# Varying an antibody Fv against a Mos1 transposase HTH domain-containing protein

The target is a Mos1 transposase HTH domain-containing protein from *Trichonephila*.

Target sequence: MEVTRVEQRAYIKIAVLRKRNAMECHSELVEALGNNALPYHTVARWIGMFQQGDEQRSRRPVSVRTDLARAVIEQLMDYIKSHGLH

Starting Fv, with its heavy chain (HC) and light chain (LC) each numbered sequentially: VH: EVQLVESGGGLVQPGGSLRLSCAASGYTFTNYLIHWVRQAPGKGLEWVGYNYIQDGYTNYNEKFKGRFTISSDKSKNTAYLQMNSLRAEDTAVYYCSRPGGPVELAYWGQGTLVTVSS VL: DIQMTQSPSSLSASVGDRVTITCRASQAIYDDLAWYQQKPGKAPKLLIYSATSLETGVPSRFSGSGSGTDFTLTISSLQPEDFATYYCQEDASDTLTFGQGTKVEIK

Predicted starting complex, target first:
Amino acid sequence: MEVTRVEQRAYIKIAVLRKRNAMECHSELVEALGNNALPYHTVARWIGMFQQGDEQRSRRPVSVRTDLARAVIEQLMDYIKSHGLH
Amino acid sequence: EVQLVESGGGLVQPGGSLRLSCAASGYTFTNYLIHWVRQAPGKGLEWVGYNYIQDGYTNYNEKFKGRFTISSDKSKNTAYLQMNSLRAEDTAVYYCSRPGGPVELAYWGQGTLVTVSS
Amino acid sequence: DIQMTQSPSSLSASVGDRVTITCRASQAIYDDLAWYQQKPGKAPKLLIYSATSLETGVPSRFSGSGSGTDFTLTISSLQPEDFATYYCQEDASDTLTFGQGTKVEIK
Repeated sequence: MEVTRVEQRAYIKIAVLRKRNAMECHSELVEALGNNALPYHTVARWIGMFQQGDEQRSRRPVSVRTDLARAVIEQLMDYIKSHGLH
Repeated sequence: EVQLVESGGGLVQPGGSLRLSCAASGYTFTNYLIHWVRQAPGKGLEWVGYNYIQDGYTNYNEKFKGRFTISSDKSKNTAYLQMNSLRAEDTAVYYCSRPGGPVELAYWGQGTLVTVSS
Repeated sequence: DIQMTQSPSSLSASVGDRVTITCRASQAIYDDLAWYQQKPGKAPKLLIYSATSLETGVPSRFSGSGSGTDFTLTISSLQPEDFATYYCQEDASDTLTFGQGTKVEIK
């Protein structure tokens, strides 16, 4: 499965629940996805939106499929951990 | 209601300095970026830079690095644009703007005019 | 850096006309494109985000299309309040870039 912008947004939502900040979240996406990673300002924008509770204003999917989003997030986290990154 | 109010514009000599303020209200200030965008008279929109209030991260249009500094004060719910070594071409209305969820520039202030003239 | 080329720079149209404004990115930006309307003395107003999504409160005569590098804002039937300057803006990279603007004037 290819990690898309939808899955990256789901990852960001989970990162907020796990108390990760924008810098940590963006660094993890860049390490896992390289040039496919969302830019910093986009990550920060979505983190701010999730922290504020403005999710209903977004027309982009943020909780499309819980089982799919969880599986993608676990894959990203396993990649990050297996490469010794913090 | 989300509100952004710019202030601090005025007349300044070339080579001078000016600090603009963007007072924010109606939301949790630390949750969102603040962008600065300017518009010279009769010209288009030009992005200056942003600050993510929560962590202080900034990024700038390369054109302005070294002369302009973006910062914020969490206790006052205010973002700042410090402009140094001002030139005539810096004459513009300066806006601050905050993202909405799906877009970066959803909320805008009214703008503040900076005039750099001898 | 991503360059945004907007055309035309200006156009004259009558109430009721169909108006089309284009924006081209120097590289693929997916759907990371917004359209703004600006009237004299006012801040820009968001119309379209994500290339095609209509912002709340914006009349349905406005529509956005395109993906990748070529994008279009369409006003299906121009109204008196639509005479303004329109800007596209990309946010696909770590910077933001606006097109140069399109002034829509009464004929």

All structures and binding outcomes here are computed predictions, not measurements.

## HC Y52K

The predicted affinity conferred by HC Y52K trails far behind that of the starting design, which remains the parent sequence. HC Tyr52, in CDR-H2, rests against the target's Ala22, Tyr40 and Ala44. With lysine there, the antibody has no reliable placement. A flexible, charged side chain is probably a poor match for this largely nonpolar patch.

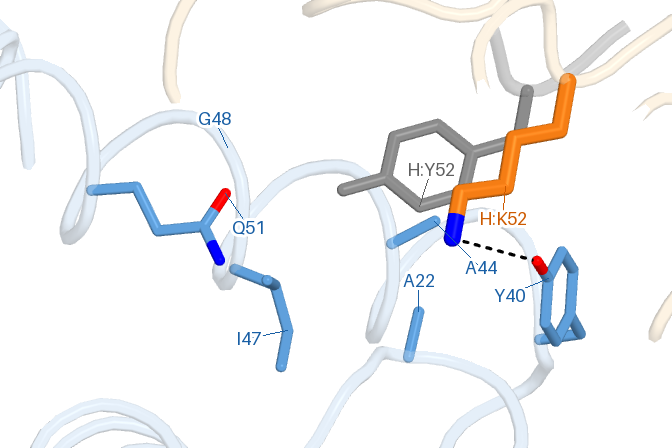
HC Y52K, with the old side chain in gray, the new one in orange, and target residues including Ala22, Tyr40 and Ala44 in blue. The close-ups each come from a single predicted structure, whose polar contacts are dashed; only those that persist from model to model count as bonds in the text.

## HC Y52V/LC D94V

Binding-wise, the HC Y52V/LC D94V variant is predicted to be essentially unchanged, and neither change is kept. HC Val52 still meets target Tyr40 and Ala44 but no longer reaches Ala22. In CDR-L3, LC Asp94 hydrogen-bonds to the backbone of target Tyr40, whereas valine only grazes the neighboring Pro39 and His41.

Elsewhere, HC Asp55 gains contact with target Met23, while HC Tyr50 lets go of target Tyr40 and LC Asp91 of target His41. The interface appears to absorb this reshuffling.

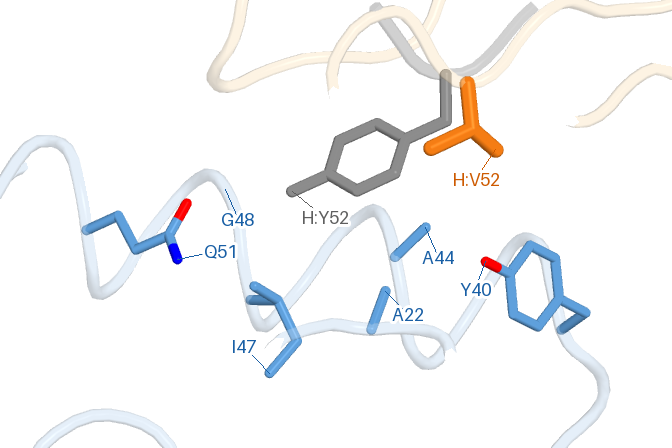
HC Y52V beside target Ala22, Tyr40, Ala44 and their neighbors.

## HC P99R

For binding to the target, HC P99R is predicted to be detrimental, so proline stays. HC Pro99, in CDR-H3, lies against target Arg45. The new arginine hydrogen-bonds to that residue's backbone and touches target Gly48 and Met49, but the antibody now sits differently. A long, positive side chain beside another arginine may be hard to fit into the original arrangement.

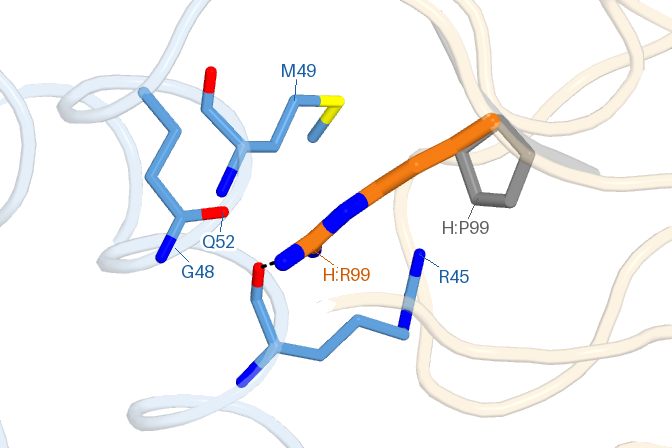
HC P99R near target Arg45, Gly48 and Met49, with the old binder overlaid on the new pose.

## HC D55S

If this binder is changed by HC D55S, it is expected to bind much less strongly, and the parent sequence stands. HC Asp55, in CDR-H2, hydrogen-bonds to target Tyr40, while the serine variant yields no dependable complex. Serine can form hydrogen bonds too, so the missing ingredient may be the carboxylate's reach or charge.

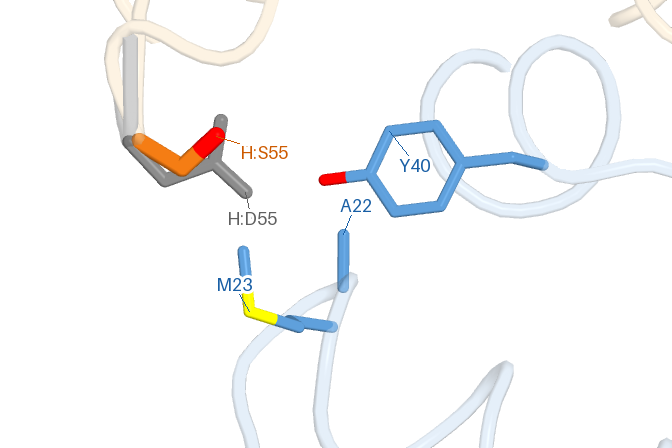
HC D55S, overlaid on the parent's pose, with target Ala22, Met23 and Tyr40.

## HC N31V/D55E

The predicted consequence of HC N31V/D55E is strengthened binding, and this variant becomes the parent sequence. In CDR-H1, HC Asn31 touches target Gly48, while valine leans on target Gln52 instead.

HC Glu55 keeps the hydrogen bond to target Tyr40. It also settles against target Asn21 and Ala22 and hydrogen-bonds to the backbone of Ala22 and Met23, plausibly because its extra methylene carries the carboxylate farther. Meanwhile, HC Pro102 picks up target Ser58. Because the changes arrive together, neither can claim the gain alone.

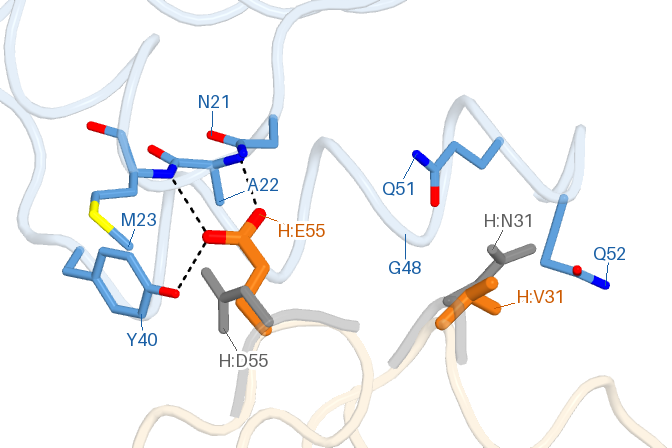
HC N31V/D55E with target Asn21, Ala22, Met23, Tyr40, Gly48 and Gln52.

## HC E55F

Under HC E55F, predicted affinity for the target goes down sharply, so glutamate stays. Phenylalanine's ring cannot reproduce the hydrogen bonds to target Tyr40 or the backbone of Ala22 and Met23, and no convincing binding mode emerges. This site seems to need polar partners more than hydrophobic bulk.

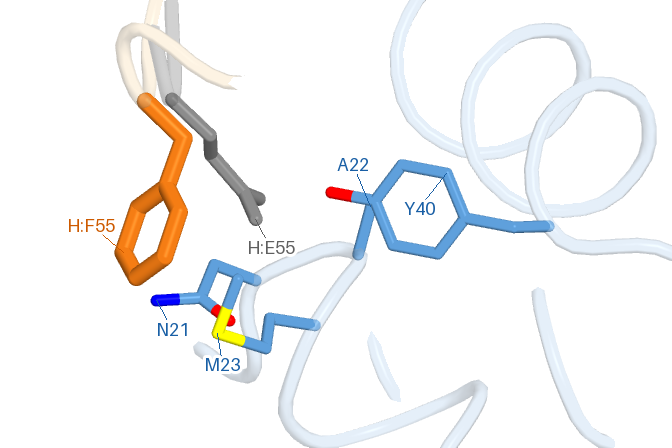
HC E55F beside target Asn21, Ala22, Met23 and Tyr40.

## HC Y50I/E55S

The computed affinity conferred by HC Y50I/E55S falls far below that of the parent sequence, and the pair is dropped. In the parent, HC Tyr50 of CDR-H2 presses against target Tyr40 and His41, while HC Glu55 bonds to target Ala22, Met23 and Tyr40. The variant's placement is too uncertain to read contacts from. Serine at HC position 55 is already costly on its own and could explain the loss, leaving isoleucine's effect unknown.

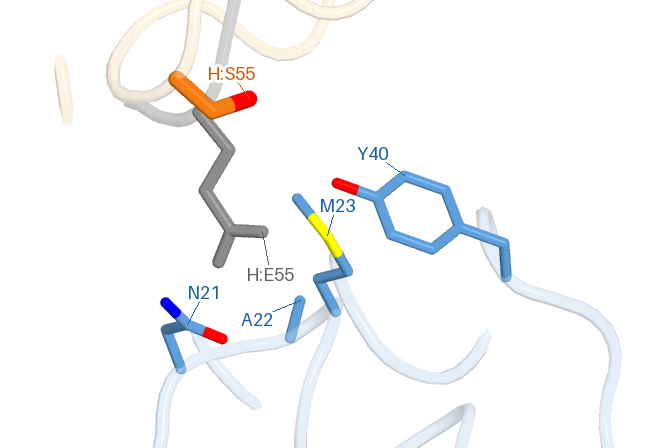
HC E55S, overlaid on the parent's pose, with target Asn21, Ala22, Met23 and Tyr40.

## HC Y52M/G101L

Binding-wise, the HC Y52M/G101L variant is predicted to be severely impaired and is set aside. Methionine replaces the ring that covers target Ala22, Tyr40 and Ala44. Leucine replaces a CDR-H3 glycine whose backbone hydrogen-bonds to target Arg45. No trustworthy complex results. Methionine might be too flexible, or leucine might crowd the loop, but this variant cannot separate their effects.

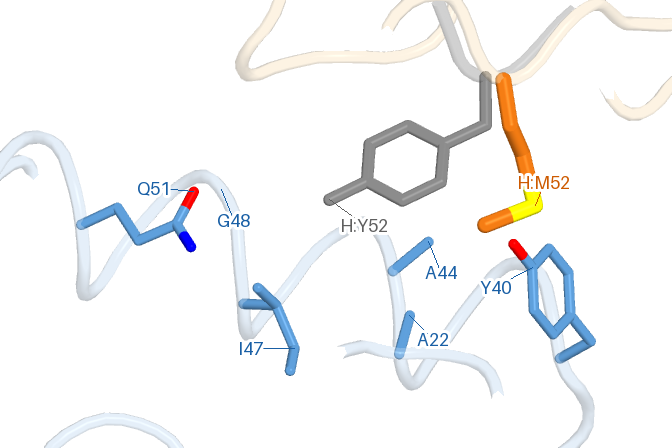
HC Y52M, overlaid on the parent's pose, near target Ala22, Tyr40 and Ala44.

## LC D91Y

For binding to the target, LC D91Y is modelled as highly detrimental, and aspartate is retained. LC Asp91, in CDR-L3, forms a salt bridge with target Arg45. It also touches target His41 and hydrogen-bonds to it through its own backbone. Tyrosine removes the charge and adds a large ring, either of which could explain why the antibody finds no clear position.

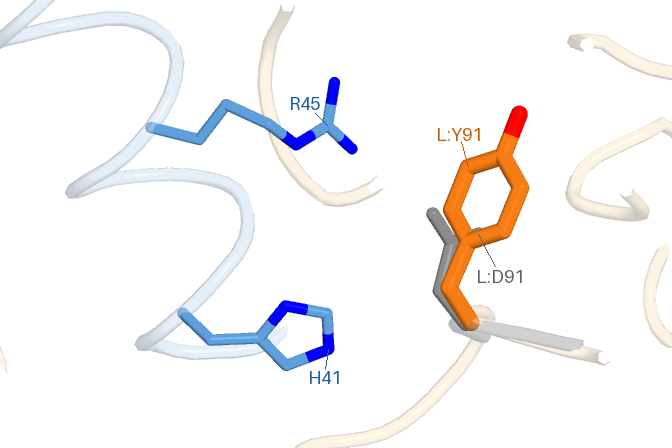
LC D91Y, overlaid on the parent's pose, with target His41 and Arg45.

## HC Y52V

With HC Y52V alone, this binder is expected to bind about as strongly as before, so the parent sequence keeps its tyrosine. Valine again gives up target Ala22 while holding Tyr40 and Ala44. An aromatic ring therefore looks optional here, since a compact nonpolar side chain seems to cover enough of the patch.

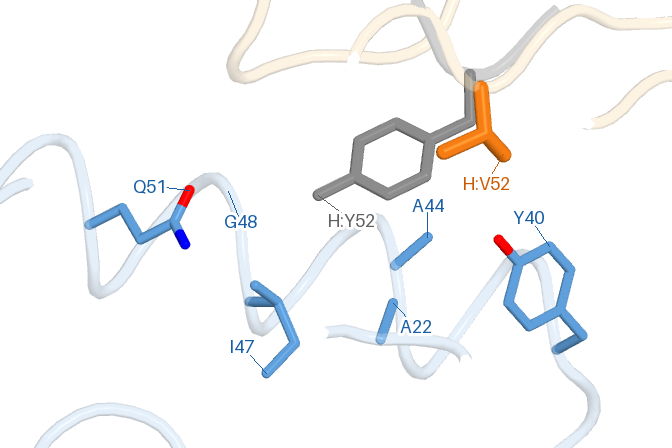
HC Y52V with target residues including Ala22, Tyr40 and Ala44.

## LC D91M

The computed consequence of LC D91M is greatly weakened binding, and the change is discarded. Where aspartate engages target His41 and Arg45, methionine makes no lasting contact, and the antibody shifts to another pose. Since a flexible side chain fares as poorly as tyrosine's ring, this position probably favors something small and acidic.

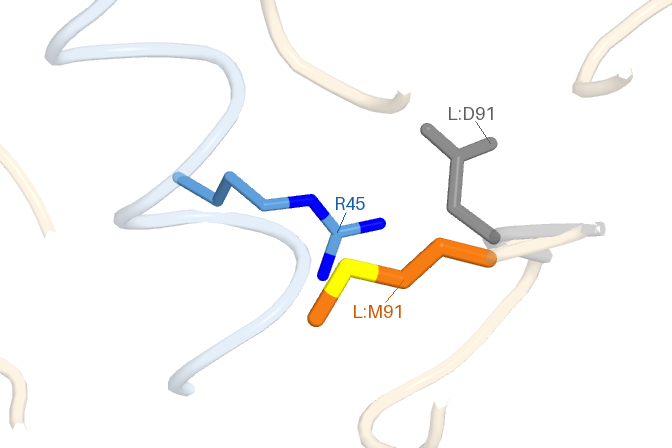
LC D91M and target Arg45, with the old binder overlaid on the new pose.

## HC Y57E

Under HC Y57E, predicted affinity holds roughly steady, and the parent sequence is unchanged. HC Tyr57, in CDR-H2, lies against target Tyr40. Glutamate keeps that contact and adds target Met23.

Farther away, HC Val31 meets target Gly48, and hydrogen bonds join the HC Thr28 backbone to target Gln52 and LC Ser50 to target Arg60. Extra contacts do not necessarily add up to tighter predicted binding.

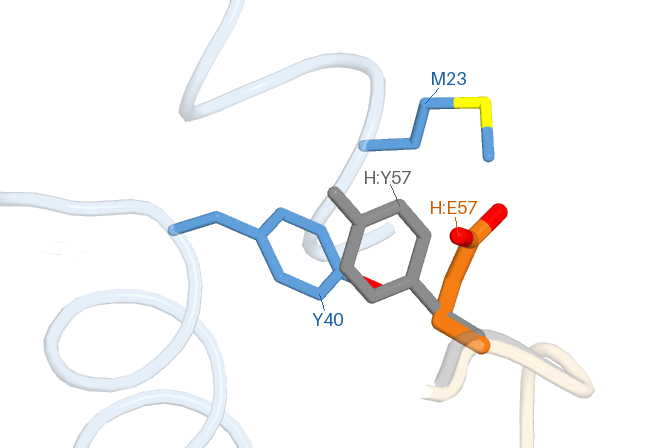
HC Y57E beside target Met23 and Tyr40.

## LC D94L

The predicted affinity conferred by LC D94L trails that of the parent sequence by a wide margin, so aspartate stays. In the current parent, LC Asp94 touches target His41 and hydrogen-bonds to its backbone. With leucine, the complex is poorly defined.

Valine is tolerated here in the earlier HC Y52V/LC D94V variant, so lost charge alone is an incomplete explanation. Leucine's larger size or the different sequence background may matter.

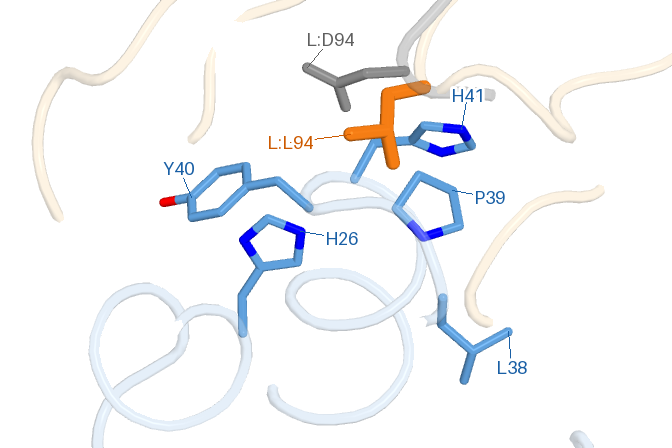
LC D94L, overlaid on the parent's pose, near target Pro39, Tyr40 and His41.

## HC Y57H

Binding-wise, the HC Y57H variant is predicted to be improved, and it becomes the parent sequence. Histidine sits against target Tyr40, as tyrosine does. HC Val31 gains target Gly48, while packing is lost between HC Leu33 and target Ala44, HC Tyr52 and target Ala22, and HC Glu104 and target Arg45. The smaller ring may fit more comfortably, but the contacts do not explain the gain.

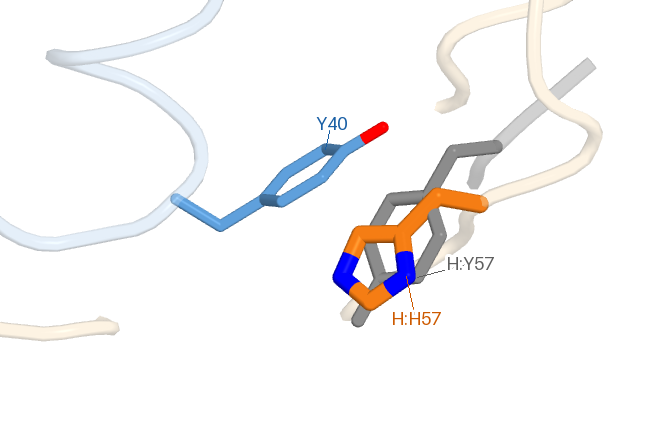
HC Y57H beside target Tyr40.

## HC E55D/E104S

For binding to the target, HC E55D/E104S is predicted to be about neutral, and neither change is carried forward. HC Asp55 keeps the hydrogen bond to target Tyr40 but loses glutamate's hold on Asn21, Ala22 and Met23. In CDR-H3, HC Glu104 hydrogen-bonds to target His41 and forms a salt bridge with target Arg45, whereas serine only brushes them.

HC Leu33 regains target Ala44 and Arg45, and HC Tyr52 trades target Tyr40 for Ala22. This repacking may offset the lost polar contacts.

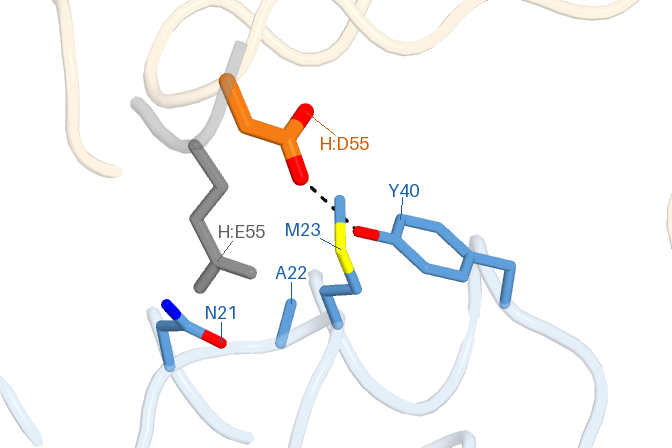
HC E55D with target Asn21, Ala22, Met23 and Tyr40.

## HC G101N

If this binder is changed by HC G101N, it is expected to bind more strongly, and the variant becomes the parent sequence. HC Gly101 offers only a backbone hydrogen bond to target Arg45. Asparagine rests on target Met49 and hydrogen-bonds to the backbone of target Asp54 and Glu55. Its amide can both donate and accept hydrogen bonds, which probably suits this loop of the target.

The surroundings adjust too. HC Gly100 now makes a backbone hydrogen bond to target Arg45, while HC Pro102 loses its own. LC Glu55 gains a salt bridge to target Arg57, and LC Asp91 loses its bridge to target Arg45, suggesting that this pairing is not the whole reason aspartate is favored there.

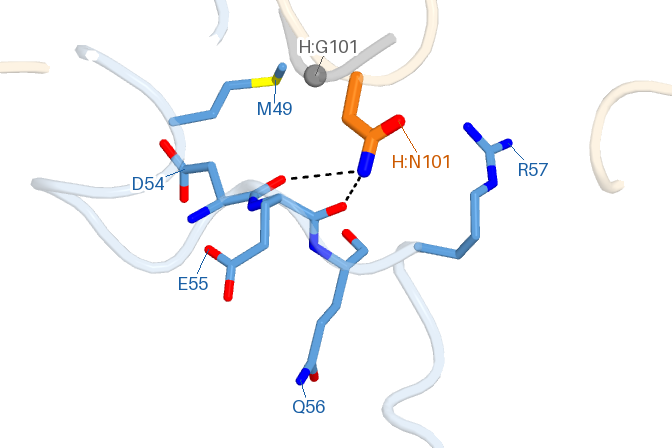
HC G101N with target Met49, Asp54, Glu55, Gln56 and Arg57.

## LC E55A

Under LC E55A, computed affinity stays about level, and the parent sequence is retained. Alanine removes the salt bridge between this CDR-L2 position and target Arg57 and makes no persistent contact of its own. The bridge apparently contributes little, perhaps because pairing the charges barely repays the cost of taking them out of water.

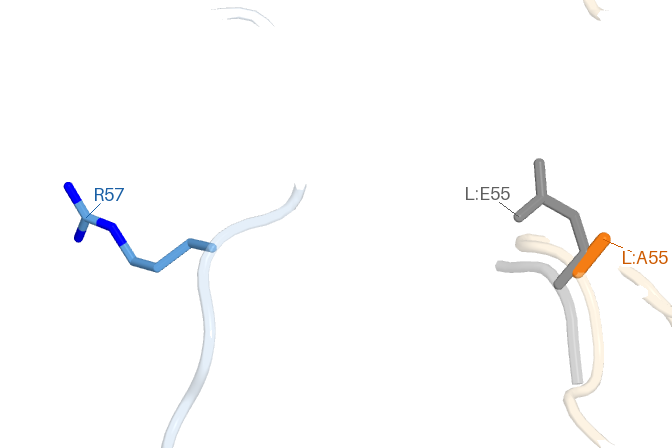
LC E55A beside target Arg57.

## The resulting design

The best design overall carries HC N31V/D55E/Y57H/G101N and an unchanged light chain. It is predicted to bind far better than the starting design, and its interface is modelled with confidence.

Final sequence: VH: EVQLVESGGGLVQPGGSLRLSCAASGYTFTVYLIHWVRQAPGKGLEWVGYNYIQEGHTNYNEKFKGRFTISSDKSKNTAYLQMNSLRAEDTAVYYCSRPGNPVELAYWGQGTLVTVSS VL: DIQMTQSPSSLSASVGDRVTITCRASQAIYDDLAWYQQKPGKAPKLLIYSATSLETGVPSRFSGSGSGTDFTLTISSLQPEDFATYYCQEDASDTLTFGQGTKVEIK

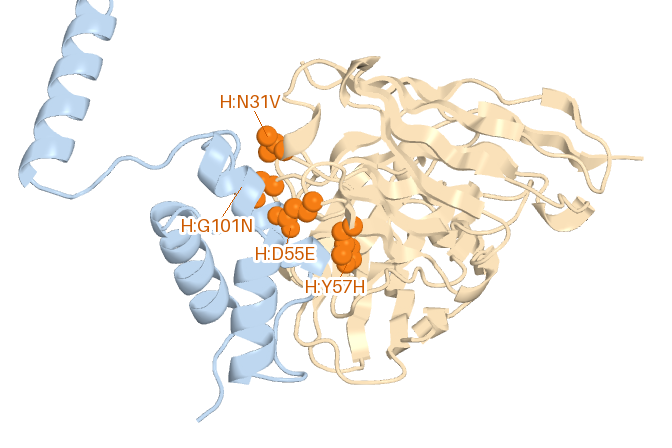
The final complex, with the target in pale blue, the binder in pale orange and the side chains of HC N31V/D55E/Y57H/G101N as orange spheres.

## What this target wants from a binder

The predictions favor an interface centered on the target's helical Tyr40, His41, Ala44 and Arg45. HC Tyr52 and His57 lie against target Tyr40, while HC Leu33, HC Tyr50 and LC Leu96 surround target His41. Tyrosine or valine serves at HC 52, and histidine does better than tyrosine or glutamate at HC 57. HC Pro99 and Gly100 meet target Arg45, and HC Val31 and Tyr32 cover the adjoining target patch of Gly48, Met49 and Gln52.

Around that center, they favor polar side chains that can reach the target's backbone. HC 55 needs a carboxylate, with glutamate reaching farthest, although aspartate holds up alongside HC E104S. Asparagine is favored at HC 101, and aspartate is worth keeping at LC 91 and LC 94. The salt bridge from LC Glu55 appears dispensable.

The predictions argue against lysine at HC 52, arginine at HC 99, serine or phenylalanine at HC 55, tyrosine or methionine at LC 91, and leucine at LC 94.